# A minibinder for Pediococcus acidilactici acetyl-CoA carboxylase

Target sequence, possibly a single domain of the enzyme: MNADARVILQRIQRYFKKIPNTYYAINIVDDRFDDCYNFFFVVHKKNSRPHSIPLRRVTPYDLESLKEVVREVRKVYQLTIKYTGFTTEQIRWLQSPK

Starting binder, 68 residues: MTEEEAEEFRNAIVNEVLPESGGDVLVFYVGVLEALAKGPYSEEEKKIARKILREILKEHFGWDPDNQ

Co-folded model of the target and the binder:
Amino acid sequence: MNADARVILQRIQRYFKKIPNTYYAINIVDDRFDDCYNFFFVVHKKNSRPHSIPLRRVTPYDLESLKEVVREVRKVYQLTIKYTGFTTEQIRWLQSPK
Amino acid sequence: MTEEEAEEFRNAIVNEVLPESGGDVLVFYVGVLEALAKGPYSEEEKKIARKILREILKEHFGWDPDNQ
């Protein structure tokens, strides 16, 4: 298992309590200025403001490596994944079957 | 970027982007990245601004992406 994926899964386990009326998601930010991807866990209780939690700064900065990390995380959690700072074409490719 | 320009950028982030984030680190972080992408900054200026961003993340949110 990829080392970053392992850390991400361990950190999600701490916060993913499956509380009713609560939305959970992963938000992946493309940081082209620091050449990395930053994973955040988003917890949004009904009638409250969203709360984000940093999960992991992921390298190397290439889409194939990122896709592998995402694939490993999705094997364990079927969470919504939002992509911030990516082009539509990049998102389509990341979401495509291997 | 001069020291004065860097301080002005830092003040704009702290006084404008940070309050609009509502205390949420993701909203703040993305807001700064979007400003950097849209602004008329050179690559060198963006590197300095990125350093300022890291300092603010540590100071205001207790998050050090380089120590995880």
């Amino acid at each position: 298992m990829n080392a970053d994926a392992r850390v991400i899964l361990q950190r999600i386990q701490r916060y993913f309590k499956k509380i009713p009326n609560t939305y959970y998601a992963i938000n992946i930010v493309d940081d082209r200025f620091d050449d990395c991807y930053n994973f955040f866990f988003v917890v949004h209780k009904k009638n409250s403001r969203p709360h984000s939690i940093p999960l992991r700064r992921v390298t190397p900065y290439d889409l194939e490596s990122l896709k592998e990390v995402v694939r490993e995380v999705r094997k364990v959690y079927q969470l919504t994944i939002k992509y911030t700072g990516f082009t539509t074409e990049q998102i389509r490719w990341l979401q495509s079957p291997k | 970027m001069t020291e004065e320009e860097a301080e002005e950028f830092r003040n704009a982030i702290v006084n404008e982007v940070l309050p609009e984030s509502g205390g949420d680190v993701l909203v703040f972080y993305v807001g700064v990245l979007e400003a950097l992408a849209k602004g008329p900054y050179s690559e060198e200026e963006k590197k300095i601004a990125r350093k300022i961003l890291r300092e603010i993340l540590k100071e205001h949110f207790g998050w050090d992406p380089d120590n995880q």

The site lay across the target's strands, which presented nonpolar Val29, Phe40 and Pro54 among polar Asp31, Asn38 and Ser52. A target loop supplied Phe33 and Asp34, while Arg11, Arg56 and Arg57 formed a basic patch. The binder met this surface with its second and third helices, the loop before helix 2, and its C-terminal tail.

All structures and binding effects here were computed, so experiments might show something different. Each variant was compared with the parent sequence, meaning the best design up to that point.

## Around the target's Phe33 loop

The first variant combined G22R and L36F. Binder Gly22, in a loop, had grazed target Arg49, and Leu36 in helix 2 had rested against target Phe33. Introducing the pair gave no appreciable shift in predicted binding, and the parent sequence stayed. Phe36 kept the contact with target Phe33, while Arg22 lay against target Arg49, where charge repulsion may have offset the added contact.

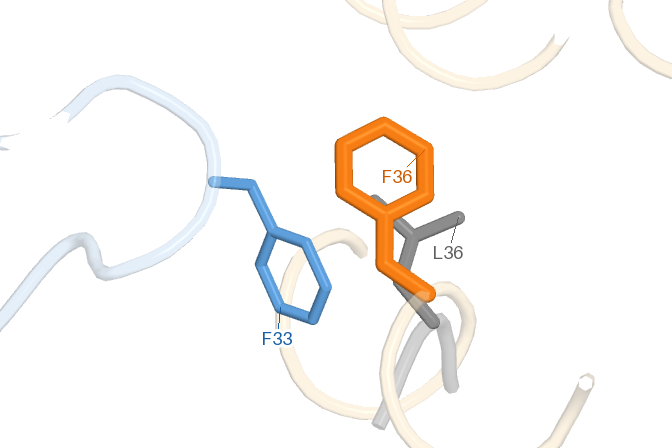
L36F beside target Phe33, with the old side chain in gray, the new one in orange and the target residue in blue. Throughout, dashed lines are the polar contacts of just the one model drawn; the text counts only contacts that most of the models share.

Next came D24T and R50T. The binder's loop residue Asp24 had hydrogen-bonded to target Ser52. Arg50 in helix 3 had touched target Phe33, bonded to its backbone and formed a salt bridge with target Asp34. With both edits, the modelled binder appeared to bind about as tightly, and neither was kept. The threonines gave up those polar interactions, but binder Val25 gained a backbone hydrogen bond to target Ser52 and binder Lys47 paired with target Asp35, possibly in compensation.

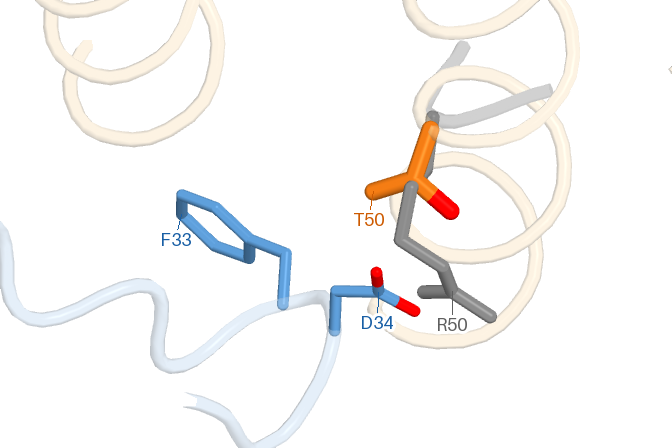
R50T with target Phe33 and Asp34.

D24T was then paired with L33H, replacing a helix 2 leucine that had lain against target Asp31 and Phe33. According to the prediction, this made the binder far worse at holding the target, and the variant was dropped. Thr24 again lost the bonds to target Ser52, while His33 kept the leucine's neighbors and added a hydrogen bond to target Asp31. The earlier tolerance of D24T cast suspicion on histidine, although the compensating contacts seen then were also absent.

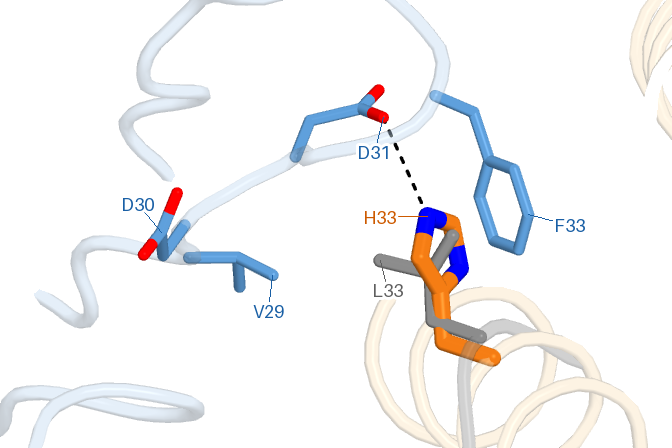
L33H with target Val29, Asp30, Asp31 and Phe33.

G39V and A49M altered a binder loop and helix 3, respectively, at positions with no lasting target contact. Compared with the parent sequence, the pair was predicted to enhance affinity, and both edits were carried forward. Met49 reached target Phe33, while Val39 stayed off the interface. Methionine's long, flexible side chain fits well against aromatic rings, which offered a likely explanation, though an effect of valine on the loop could not be excluded.

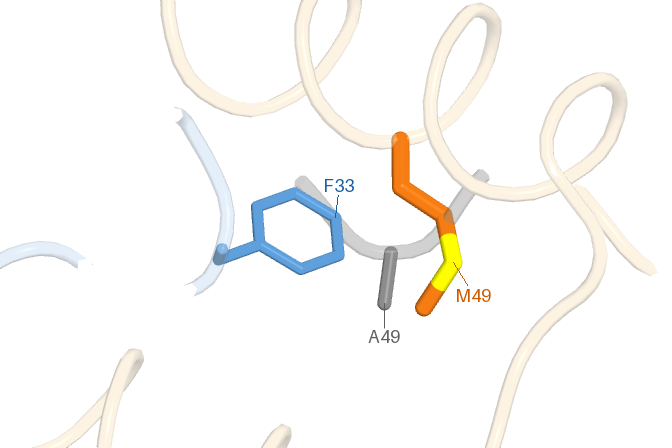
A49M with target Phe33.

## The strand surface and its edges

The next variant carried D24Y and Y29E. Binder Asp24 had bonded to target Ser52, and Tyr29 in helix 2 had covered target Val29, Asp31, Asn38 and Phe40, hydrogen-bonding to Asp31 and Asn38. Introducing these edits brought a decline in predicted binding, so they were discarded. Tyr24 leaned on target Pro50 instead. Glu29 still reached target Asn38 and Phe40 but placed a negative charge near Asp31. Repulsion, reduced packing and the lost bonds were all plausible costs.

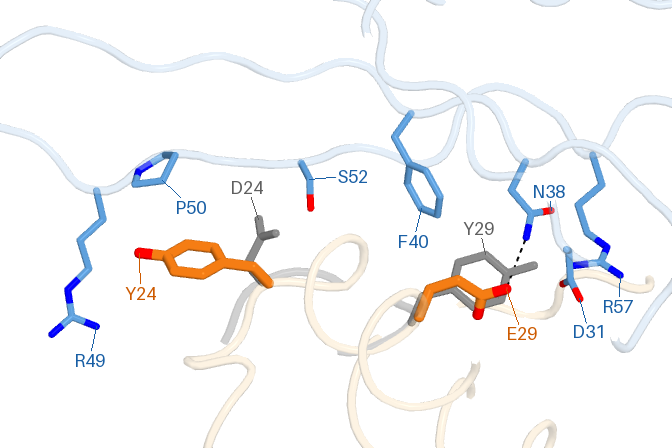
Y29E and D24Y with target Asp31, Asn38, Phe40, Arg49, Pro50, Ser52 and Arg57.

L26I and V30W both fell in binder helix 2. Leu26 had contacted target Asn27, Phe40 and Ser52, bonding to the serine through its backbone, and Val30 had met target Val29 and Thr84. With these edits, the modelled binder appeared to bind much less tightly, and the parent sequence stood. Ile26 kept its neighbors but lost the bond, and Trp30 lay against target Thr84 and Gly85, away from Val29. Binder Asp24 and Val25 also lost contacts, suggesting that tryptophan's bulk or isoleucine's branching had unseated the helix.

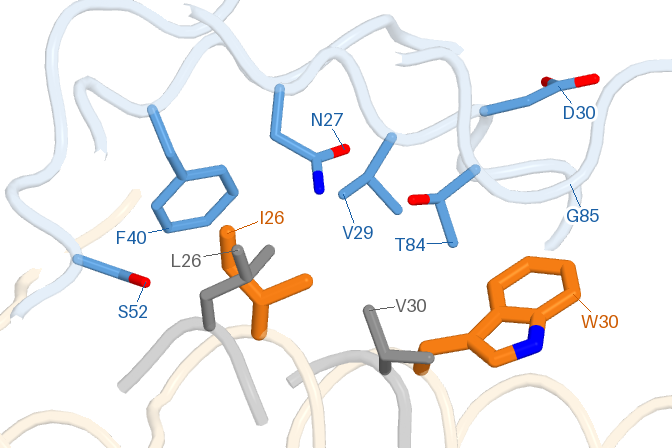
L26I and V30W with target Asn27, Val29, Asp30, Phe40, Ser52, Thr84 and Gly85.

V25N and Q68Y followed. Binder Val25 in helix 2 had sat against target Phe40, Ser52 and Pro54, while the terminal Gln68 had hydrogen-bonded to target Arg11, Arg56 and Arg57. According to the prediction, the edits left the binder worse at holding the target, and neither was retained. Asn25 bonded to the backbone of target Ser52, and Tyr68 spread over the basic patch, trading its bonds there for one to target Asn38. That trade, or placing a polar amide against target Phe40 and Pro54, may have been unfavorable.

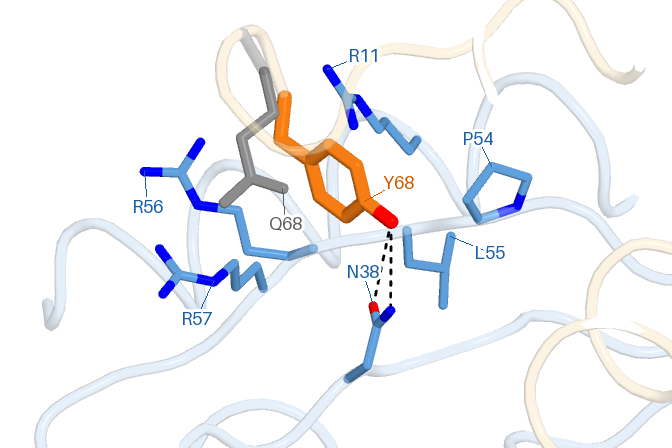
Q68Y with target Arg11, Asn38, Pro54, Leu55, Arg56 and Arg57.

V25I and R50E enlarged the binder valine beside target Phe40 and reversed the charge paired with target Asp34. Relative to the parent sequence, they were predicted to roughly preserve affinity, and were not adopted. Ile25 kept the valine's contacts, whereas Glu50 faced a like charge. Binder Tyr41 and Lys46 made new contacts with target Phe33, perhaps compensating. As with R50T, the salt bridge seemed dispensable.

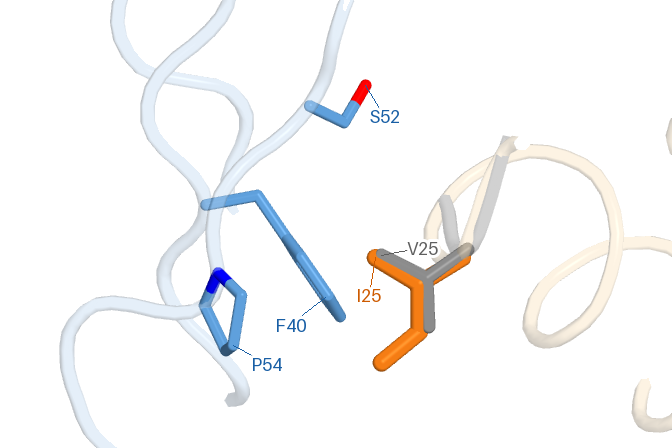
V25I with target Phe40, Ser52 and Pro54.

## The acidic and basic patches

L33E and R50F replaced the binder leucine resting on target Asp31 and the arginine engaging target Phe33 and Asp34. Introducing them produced a large decline in predicted binding, and they were set aside. Glu33 brought its charge close to target Asp31, and Phe50 lay against target Asp31 and Asp34. Binder Met49 lost target Phe33, and binder Val30 lost target Val29. Adding an acid while removing a base probably suited this acidic region poorly.

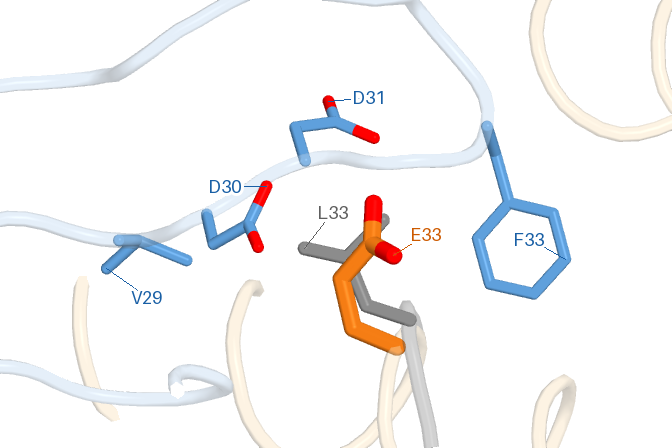
L33E with target Val29, Asp30, Asp31 and Phe33.

V25T and Q68L changed the binder valine over target Phe40 and Pro54 and the glutamine at the basic patch. With this pair, the binder appeared in the model to bind less tightly, so the parent sequence remained. Thr25 only skimmed its neighbors. Leu68 touched target Pro54 and Arg56 and kept its backbone bond to Arg56, but lost the bonds to Arg11 and Arg57. A more polar residue 25 had again accompanied loss of the glutamine, so their effects could not be separated.

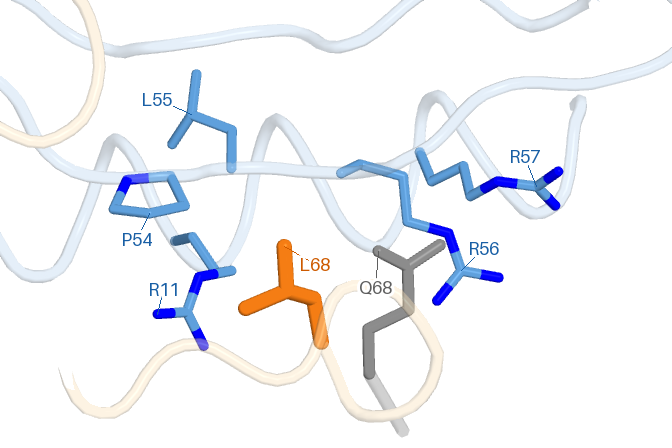
Q68L with target Arg11, Pro54, Leu55, Arg56 and Arg57.

L33K came with D66A. Binder Leu33 had contacted target Asp31, and Asp66 in the tail had brushed target Arg57. According to the prediction, the binder was no better or worse at holding the target, and the edits were not kept. Ala66 made no lasting contact. Lys33 formed salt bridges with target Asp31 and Asp34, but binder Arg54 lost its own to Asp34, so one charge pair may simply have displaced another.

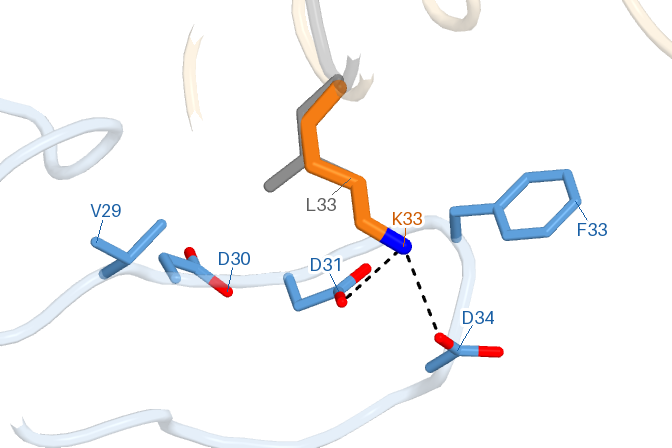
L33K with target Val29, Asp30, Asp31, Phe33 and Asp34.

V25I and L33K were then combined, at the binder positions facing target Phe40 and Asp31, respectively. Against the parent sequence, they were predicted to reduce affinity, and were dropped. Ile25 retained its neighbors and Lys33 paired with target Asp31, but binder Leu26 lost its bond to target Ser52 and binder Arg54 its bridge to target Asp34. Each edit had appeared in a neutral variant, so small costs may have added up here, or been masked by the earlier partners.

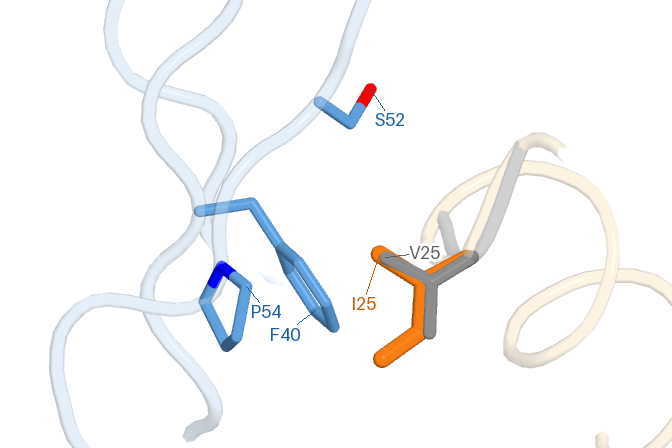
V25I with target Phe40, Ser52 and Pro54.

## The binder's helices, connecting loop and tail

P40K and E59D changed a loop proline and a helix 3 glutamate of the binder, neither in sustained contact with the target. Introducing them gave an improvement in predicted binding, and this variant became the parent sequence. Neither new residue engaged the target, although binder Leu53 now touched target Phe33 and binder Arg50 no longer lay against it. These contacts did not clearly explain the gain.

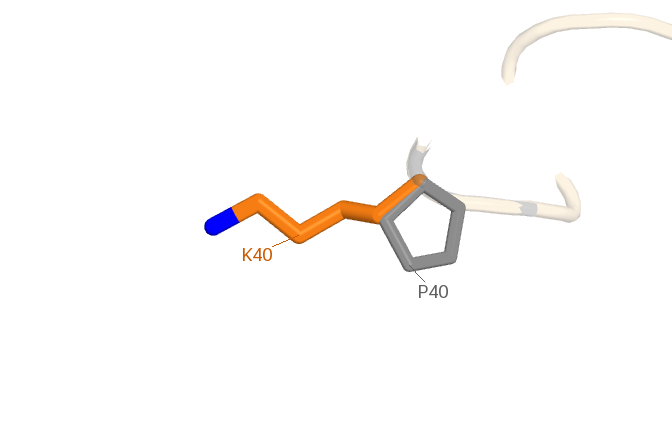
P40K, with no target residue near enough to be drawn.

Y29W and R54G replaced the binder tyrosine spanning target Val29, Asp31, Asn38 and Phe40, and the helix 3 arginine that had paired with target Asp34 near target Arg57. With both, the modelled binder appeared to bind about as tightly, and the parent sequence was unchanged. Trp29 kept a hydrogen bond to target Asp31 without the tyrosine's packing, and Gly54 left the interface. Relief of repulsion from target Arg57, which binder Trp63 now touched, may have balanced the losses.

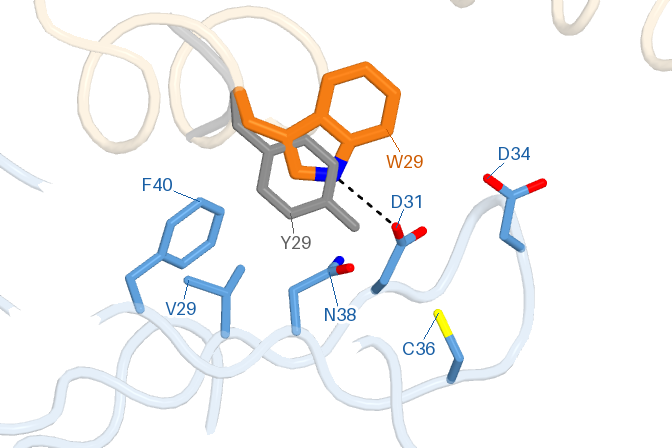
Y29W with target Val29, Asp31, Asp34, Cys36, Asn38 and Phe40.

P65D and Q68D lay in the binder's tail, where Pro65 had grazed target Arg57 and Gln68 had bonded across the basic patch. According to the prediction, they made the binder far worse at holding the target, and were rejected. Asp65 remained marginal and Asp68 had no stable contact, although acids might have seemed suited to arginines. Losing proline's rigidity or glutamine's reach may have released the tail.

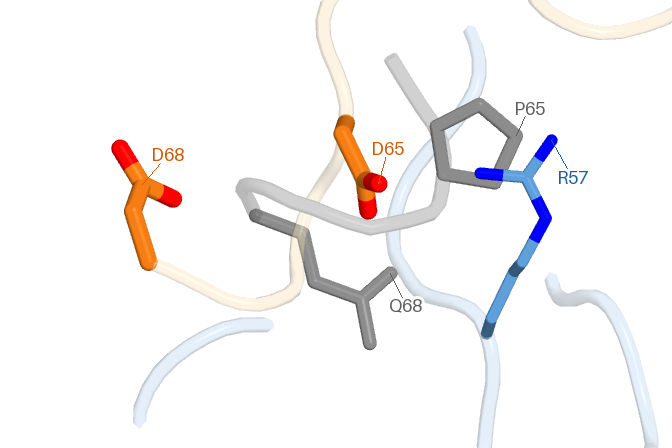
Q68D and P65D with target Arg57, the old binder overlaid on the new pose.

L33K and P65Q replaced the binder leucine on target Asp31 and the proline at the edge of target Arg57. Compared with the parent sequence, the pair was predicted to reduce affinity sharply, and was not carried forward. Lys33 bridged to target Asp31 and Asp34, and Gln65 scarcely reached target Asn38. Binder Val25, Leu53 and Arg54 lost their interactions with target Pro54, Phe33 and Asp34, respectively. Both variants lacking Pro65 fared badly, suggesting a structural role, though neither isolated it.

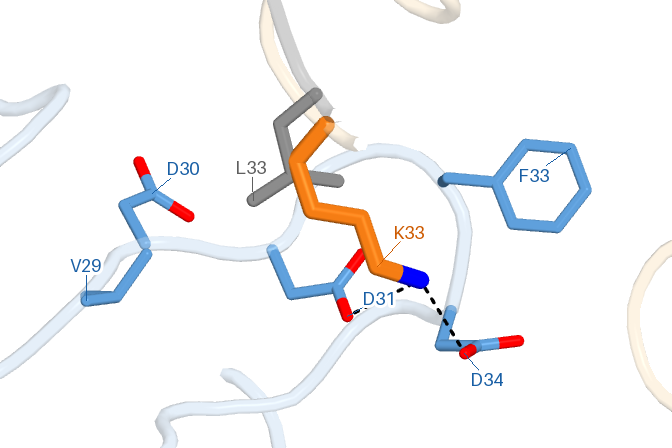
L33K with target Val29, Asp30, Asp31, Phe33 and Asp34.

## The whole interface

The best design carried G39V, P40K, A49M and E59D, and was predicted to bind far better than the starting binder.

Its sequence: MTEEEAEEFRNAIVNEVLPESGGDVLVFYVGVLEALAKVKYSEEEKKIMRKILREILKDHFGWDPDNQ

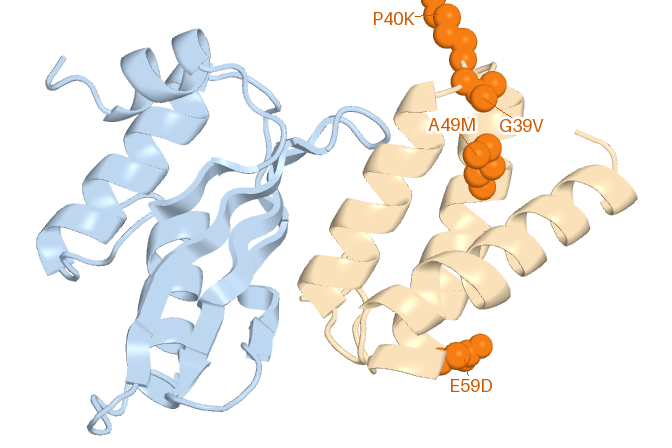
The final complex, with the target in pale blue, the binder in pale orange and side chains that differ from the start as orange spheres.

The predictions favored a binder with compact nonpolar residues over the target's strands, namely Val25, Leu26 and Val30, and an aromatic residue at 29 able to hydrogen-bond to target Asp31. They favored nonpolar side chains around target Phe33, supplied by binder Leu36, Met49 and Leu53. In the binder's tail, Trp63 covered target Phe40 and Pro54 but was never varied, while variants that replaced Pro65 or Gln68 all fared worse. The salt bridges from binder Arg50 and Arg54 seemed replaceable.

Because edits came in pairs, the warnings remained inferences. The predictions argued against acids at binder positions 29 and 33 near target Asp31, polar residues at 25, a bulky residue at 30 alongside isoleucine at 26, and aspartates at 65 and 68. At binder position 33 they favored keeping leucine, since no variant that added a hydrogen bond or salt bridge there improved predicted binding.